Shaping a minibinder for a Neisseria glycosyltransferase

The binder covers a short strand, several helices and their adjoining loops on a family 25 glycosyltransferase from Neisseria, a surface mixing hydrophobic and polar side chains. Structures and outcomes alike are computational: a prediction, rather than an assay, decides each verdict.

Target sequence, possibly one domain: MQNHVISLASAAERRAHITDTFGVRGIPFQFFDALMPSEELNRMMAELVPGLAKQHLLSEVEKACFMSHAVLWKL

Starting binder, 78 residues: SNEIIKIDPNGKIIIIEDDDDDKKPLASLVSDGIISYAYQKGDRAIIHIIDENLKPLREFKMKRDKDGKFEPKVKKLN

This is the structural model for those sequences.
Amino acid sequence: MQNHVISLASAAERRAHITDTFGVRGIPFQFFDALMPSEELNRMMAELVPGLAKQHLLSEVEKACFMSHAVLWKL
Amino acid sequence: SNEIIKIDPNGKIIIIEDDDDDKKPLASLVSDGIISYAYQKGDRAIIHIIDENLKPLREFKMKRDKDGKFEPKVKKLN
């Protein structure tokens, strides 16, 4: 089993800290570049999780979070 | 029991033991004030969003349909 950590590609200090922490504990993992709110994300939501855009309980950042998990799970 | 790995906003690893052996861990996320973790149970993926105090905020479930798309269900927990 392989752990994935979803994190912004631009968050270099956070990624370095996660890499160090997982390394100390011997936990293998891969980064996944967190998706961000965008027109591209809107298109991906319509394609992969069509009901997600209609979820008024979710912020745009929360929708991007769910889409990151959905893309990973599709793989 | 399974270990579900969460990462707080500072990158600190939080490991949660779970008695449900049917949960298969999938991913953890840390991004701009959002912490989430996901696992697979049966034919569904369950995603939890939690706050920085580990208080549950959202539960999101996904199930594949015949077209390979996901059907979402969202539950507000607080």

Each variant is made from, and compared with, the best design so far, the incumbent.

Do G11H and S28F make the binder stick better? Its Gly11 grazes the target's His17, Ile18 and Thr21, and Ser28 pairs backbones with target His4 and Ile6. No, predicted binding worsens. Phe28 keeps the pairing and His11 hydrogen-bonds to target His17, but binder Ile7 loses target Val5 and Phe22. A side chain at 11 may displace the neighbouring strand.

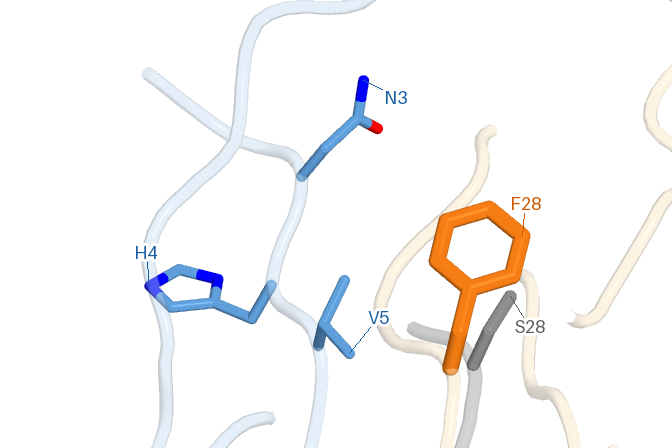
S28F, old side chain gray and new orange, beside target Asn3, His4 and Val5 in blue. Throughout, dashed lines are the polar contacts of just the one model drawn; the text goes by what most predictions agree on, which may be fewer bonds.

L29S, I49V, M62V and F70W: keep or toss? Binder Leu29 and Ile49 share target Cys65, while Met62 and Phe70 share target Ala70 and Trp73. Either; predicted binding is about the same, so the incumbent stays. The Cys65 and Ala70 contacts disappear, but Trp70 retains a backbone bond to target Leu48. New contacts from binder Glu71 may compensate.

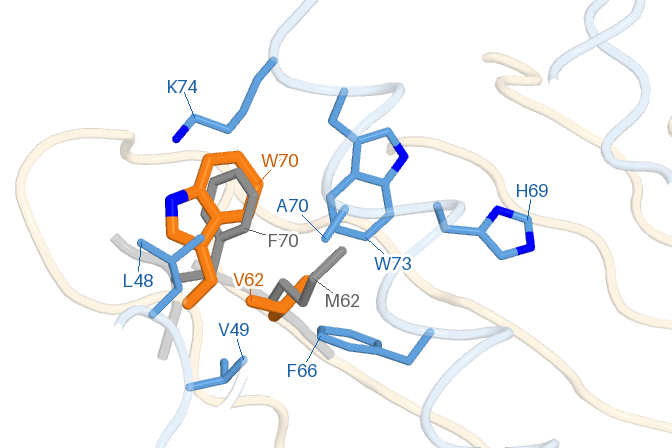
F70W and M62V near target Leu48, Ala70, Trp73 and Lys74.

Could I5P, I49L and R64M weaken the interaction? Binder Ile5 rests on target Phe22, Ile49 on Glu62 and Cys65, and Arg64 hydrogen-bonds to the backbone of Trp73. Yes, they are predicted to weaken it. Pro5 lets go, Leu49 keeps only target Glu62, and Met64 shifts to target Lys74. Proline, lacking a backbone NH, may disturb the first strand.

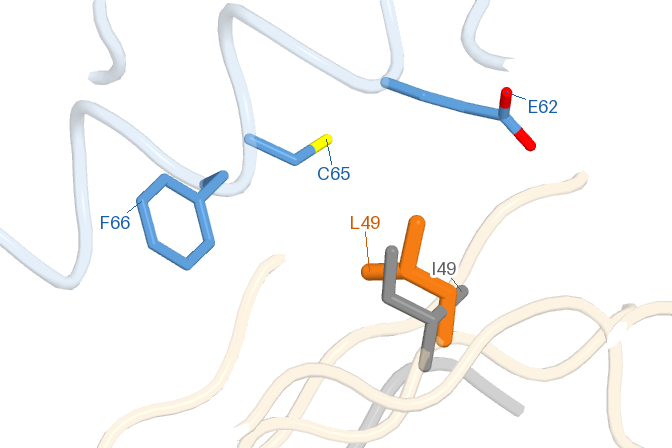
I49L near target Glu62, Cys65 and Phe66.

Do D43T and F70L help? Binder Asp43 brushes target Trp73, and Phe70 nestles among target Leu48, Val49, Ala70, Trp73 and Lys74. No, modelled binding stays roughly where it was. Thr43 remains peripheral, and Leu70 keeps the backbone bond and much of the packing, suggesting that a ring is optional there.

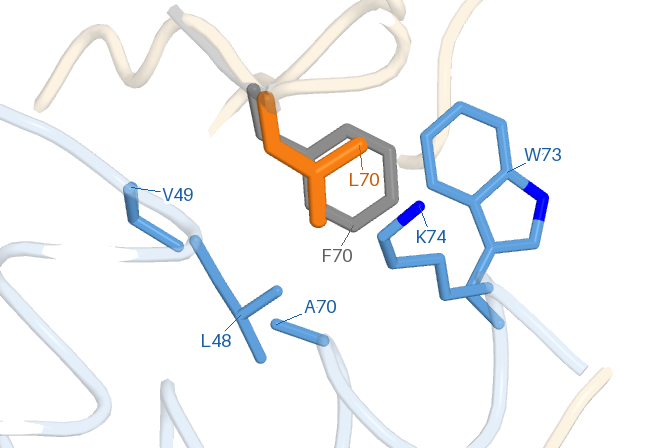
F70L near target Leu48, Val49, Ala70 and Trp73.

R58Y and R64Q: keep or toss? Binder Arg58 forms a salt bridge with target Glu62 and bonds to the backbone of Leu57, as Arg64 does to that of Trp73. Either; computed binding hardly moves, and the incumbent stands. Those polar links vanish, though Tyr58 still meets target Leu58. Perhaps they gain little over bonding to water.

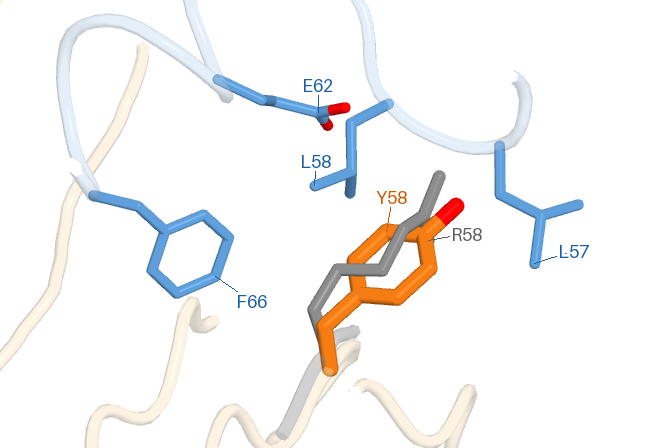
R58Y near target Leu57, Leu58 and Glu62.

Could I13P and I34V loosen the grip? Binder Ile13 lies against target Thr21, Phe22 and Arg25, and Ile34 against Val61, Glu62 and Cys65. Unlikely; they are predicted to strengthen it, and both carry forward. Pro13 trades target Arg25 for Ile27, Val34 releases Glu62, and binder Gly11 gains a backbone bond to target Thr21. Proline may settle this stretch against the helix, although its effect is not isolated.

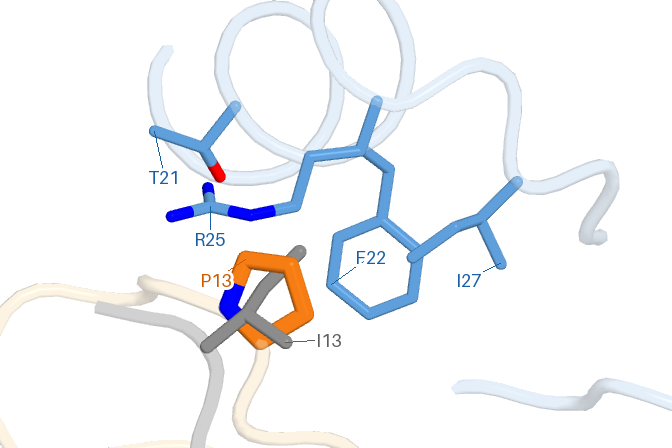
I13P near target Thr21, Phe22, Arg25 and Ile27.

Do S31I and R64M improve binding? Binder Ser31 only skims target Leu8, Arg14 and Ala34, while Arg64 holds target Trp73. No, the prediction is about level, and neither is retained. Ile31 reaches target Leu8 and Val61, and Met64 moves to Lys74. Packing lost by binder Ile7 and Arg58 may offset the gains.

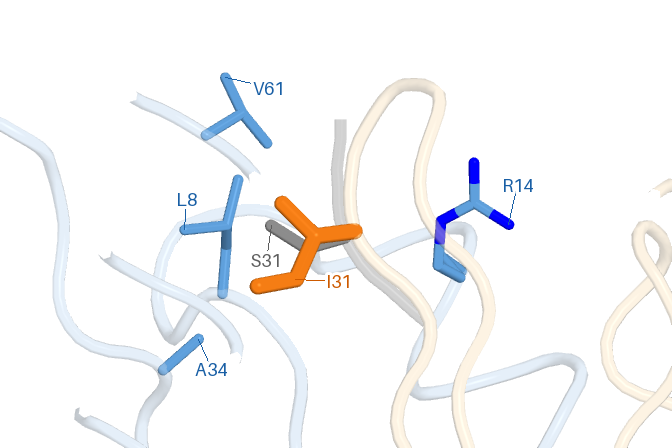
S31I near target Leu8, Arg14, Ala34 and Val61.

A27Y, L29M and F70M: keep or toss? Binder Ala27 touches target His4 and Ile6, Leu29 spans Ile6, Cys65 and His69, and Phe70 sits between Leu48 and Trp73. Toss; predicted binding worsens. Tyr27 adds target Leu72 and Trp73, and the methionines preserve most contacts, but binder Ile47 loses target Phe66. Tyrosine's bulk may prop the sheet away.

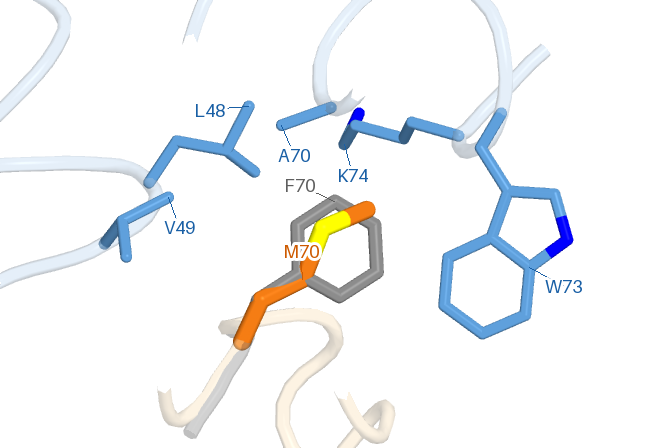
F70M near target Leu48, Val49, Ala70 and Trp73.

Could S31K, I47T and R64A weaken binding? Binder Ser31 lies loosely by target Leu8, Ile47 covers Phe66 and His69, and Arg64 bonds to Trp73. Yes, predicted binding falls sharply. Lys31 meets target Leu8, Thr47 loses Phe66, and Ala64 scarcely reaches Trp73. Binder Val30 also unpairs from target Ile6. Putting charge and polarity beside hydrophobic side chains is a plausible cause.

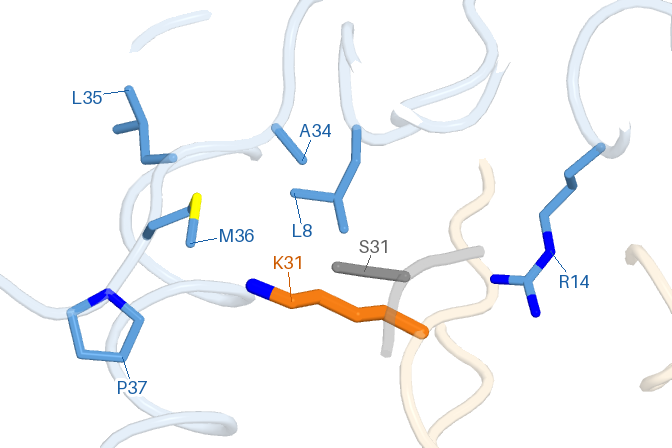
S31K near target Leu8, Arg14 and Ala34.

Do L29A, S31I, R58I and R64M make it stick better? Binder Leu29 spans target Ile6, Cys65 and His69, Ser31 skims Leu8, and the arginines bond to the backbones of Leu57 and Trp73. Yes, predicted binding improves, and this becomes the incumbent. Ala29 keeps only target Ile6, while Ile31 fits among Ile6, Leu8, Ala34 and Cys65. Ile58 meets target Leu58, and Met64 meets Lys74. Since S31I and R64M together were neutral, the gain seems to need L29A, R58I or both; shrinking residue 29 may make room for Ile31.

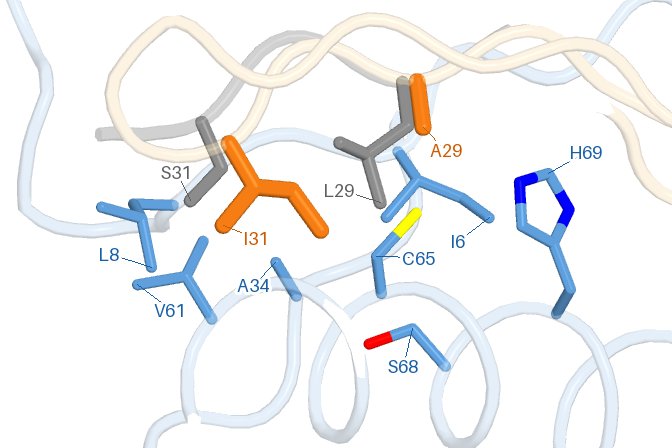
S31I and L29A near target Ile6, Leu8, Ala34 and Cys65.

A29V and P72M: keep or toss? Binder Ala29 touches target Ile6, and Pro72 rests on Val49 and Phe66. Toss; modelled binding declines. Val29 adds target Cys65, Ser68 and His69, and Met72 adds Leu52, yet binder Ile31 leaves target Ile6 and binder Lys69 loses Glu47 and Pro50. Crowding at 29 or a less rigid loop could be responsible.

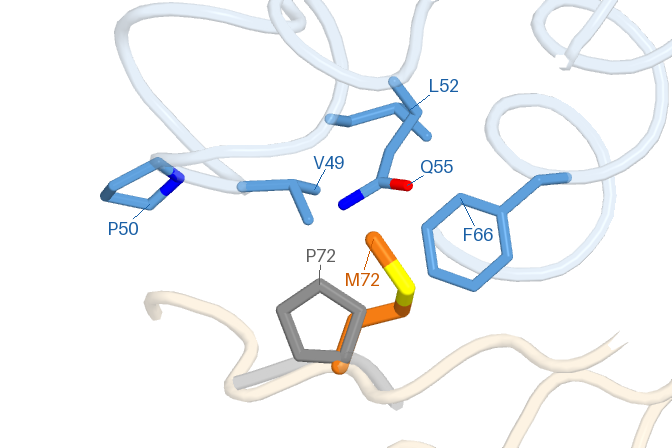
P72M near target Val49, Leu52 and Phe66.

Could G11T and Q40W hurt? Binder Gly11 makes a backbone bond to target Thr21, and Gln40 hydrogen-bonds to Trp73. Yes, predicted binding is far weaker. Both bonds disappear: Thr11 turns to target Arg14 and His17, and Trp40 merely leans on Trp73. The earlier His11 variant also suffered, so glycine may matter, though losing glutamine could too.

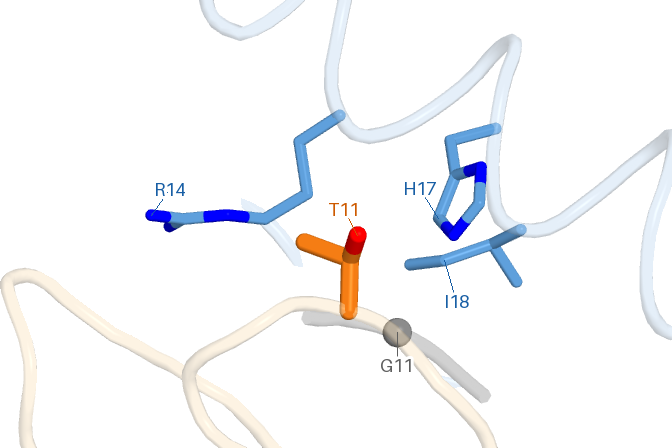
G11T near target Arg14, His17 and Ile18.

Do Q40G and F60V tighten the interface? Binder Gln40 bonds to target Trp73, and Phe60 bridges Leu58 and Phe66. No, computed binding worsens. Gly40 loses touch, and Val60 keeps only target Phe66. Both probably leave gaps, and glycine also tends to destabilize strands.

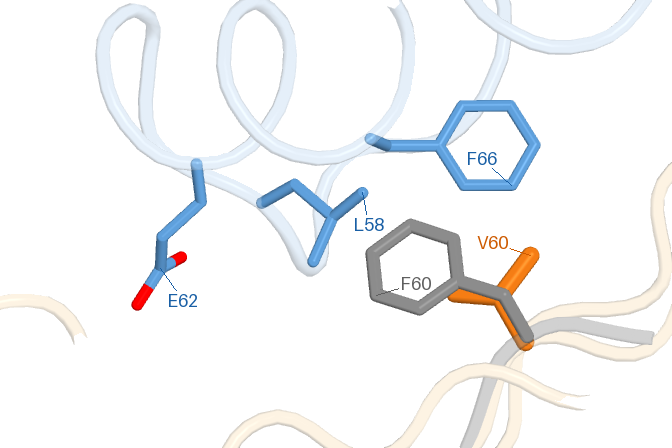
F60V near target Leu58, Glu62 and Phe66.

L26F, S28A and R44H: keep or toss? Binder Leu26 rests on target Trp73, Ser28 pairs with His4 and Ile6, and Arg44 grazes Trp73. Keep; predicted binding improves, giving a new incumbent. Phe26 covers target Leu72 and Trp73 and adds a backbone bond to His4, while Ala28 and His44 behave like their predecessors. Longer strand pairing and broader packing offer the likeliest explanation.

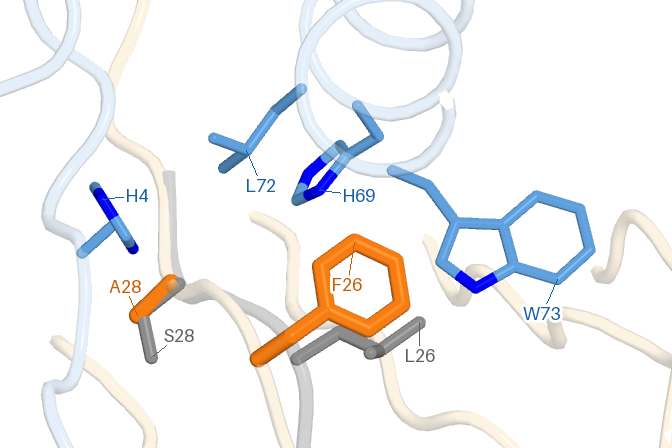
L26F and S28A near target His4, Leu72 and Trp73.

Could I47Y and P72W weaken the interaction? Binder Ile47 covers target Phe66 and His69, and Pro72 touches Val49, Leu52 and Phe66. Yes, the predicted loss is large. Tyr47 adds target Cys65, and Trp72 spreads to Pro50, Gly51 and Gln55 but leaves Phe66. Binder Ile49, Ile58 and Lys76 all lose contacts, so the rings may wedge the surfaces apart.

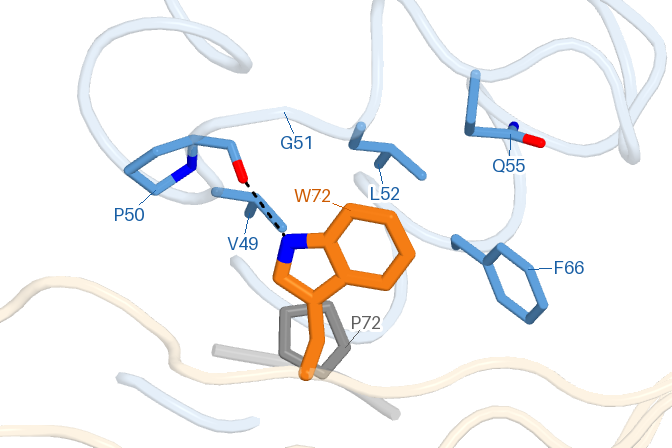
P72W near target Val49, Pro50, Leu52 and Gln55.

Do F26H, A27G, A38S and K69Q help? Binder Phe26 holds target His4, Leu72 and Trp73, Ala27 touches Ile6, Ala38 touches His69, and Lys69 bonds to the backbone of Glu47. No, predicted binding is much worse. His26 keeps only target Trp73, and Gly27 loses Ile6. Gln69 retains its bond; Ser38 bonds to target His69 and Trp73, while binder Gln40 loses its Trp73 bond. Fraying of the paired strand may outweigh the additions.

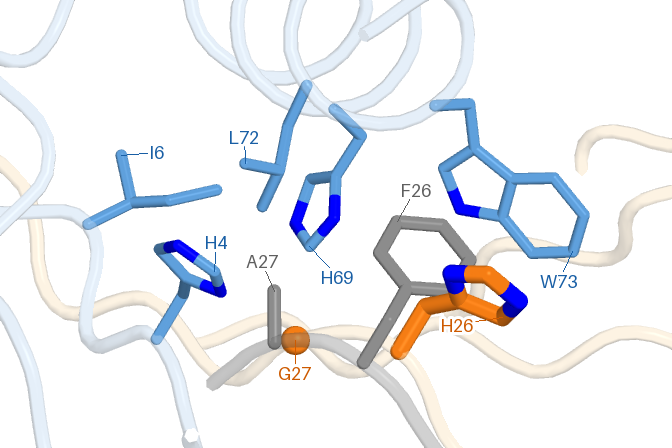
F26H and A27G near target His4, Ile6, Leu72 and Trp73.

A38S, I49W, I58V and K63G: keep or toss? Binder Ala38 meets target His69, Ile49 meets Glu62 and Cys65, Ile58 meets Leu58 and Glu62, and Lys63 brushes Trp73. Toss; modelled binding drops. Ser38 and Trp49 hydrogen-bond to target His69 and Glu62 respectively, but Val58 and Gly63 lose contact, and binder Val30 unpairs from target Ile6. Tryptophan may be too large here.

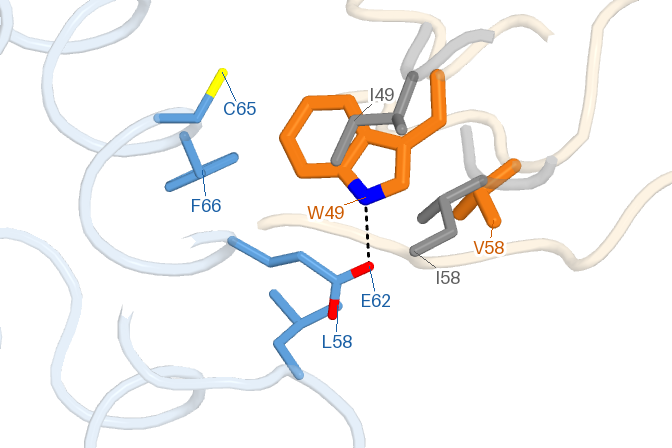
I49W and I58V near target Leu58, Glu62, Cys65 and Phe66.

Could K12D and M62T weaken binding? Binder Lys12 sits near the target's likewise positive Arg25, and Met62 touches target Phe66, Ala70 and Trp73. Unlikely; binding is predicted to strengthen, and both are kept. Asp12 hydrogen-bonds to target His17, Thr62 retains Phe66, and binder Met64 now reaches target Trp73. Relief of charge repulsion probably contributes, though neither mutation is tested alone.

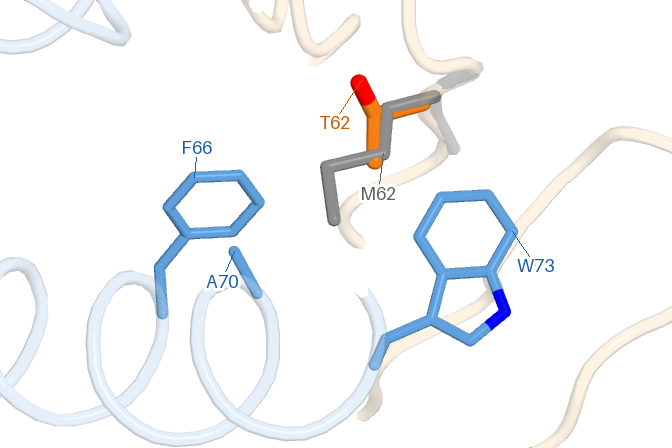
M62T near target Phe66, Ala70 and Trp73.

This variant is the overall best, with a confidently modelled interface and far better predicted binding than the start. It carries K12D, I13P, L26F, S28A, L29A, S31I, I34V, R44H, R58I, M62T and R64M.

Final binder: SNEIIKIDPNGDPIIIEDDDDDKKPFAAAVIDGVISYAYQKGDHAIIHIIDENLKPLIEFKTKMDKDGKFEPKVKKLN

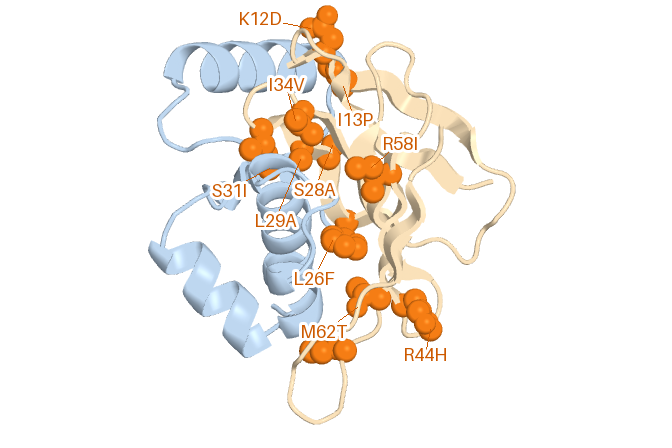
The final complex, target pale blue and binder pale orange, with side chains that differ from the start as orange spheres.

What does this target want? The predictions favor a binder strand, residues 26 to 30, paired with target His4 and Ile6. Phe26 covers target Leu72 and Trp73, alanines suit 27 to 29, and hydrophobic Ile31 fits alongside. Against the target helix bearing His17, Thr21 and Arg25, they favor Gly11, Asp12 and Pro13.

Across the target's Leu58 to Trp73 face, they favor medium-sized hydrophobic residues at binder 47, 49 and 58, Phe60, and a hydrogen-bonding Gln40. In the binder's loop, position 70 tolerates several hydrophobic side chains, while 72 fares best as proline.

Since the mutations come in groups, the cautions are inferences: avoid side chains at binder 11, positive charge at 12 or 31, polar residues at 26 or 47, and large rings at 27, 47, 49 or 72. Extra local contacts often accompany weaker predicted binding when neighbouring residues lose their hold.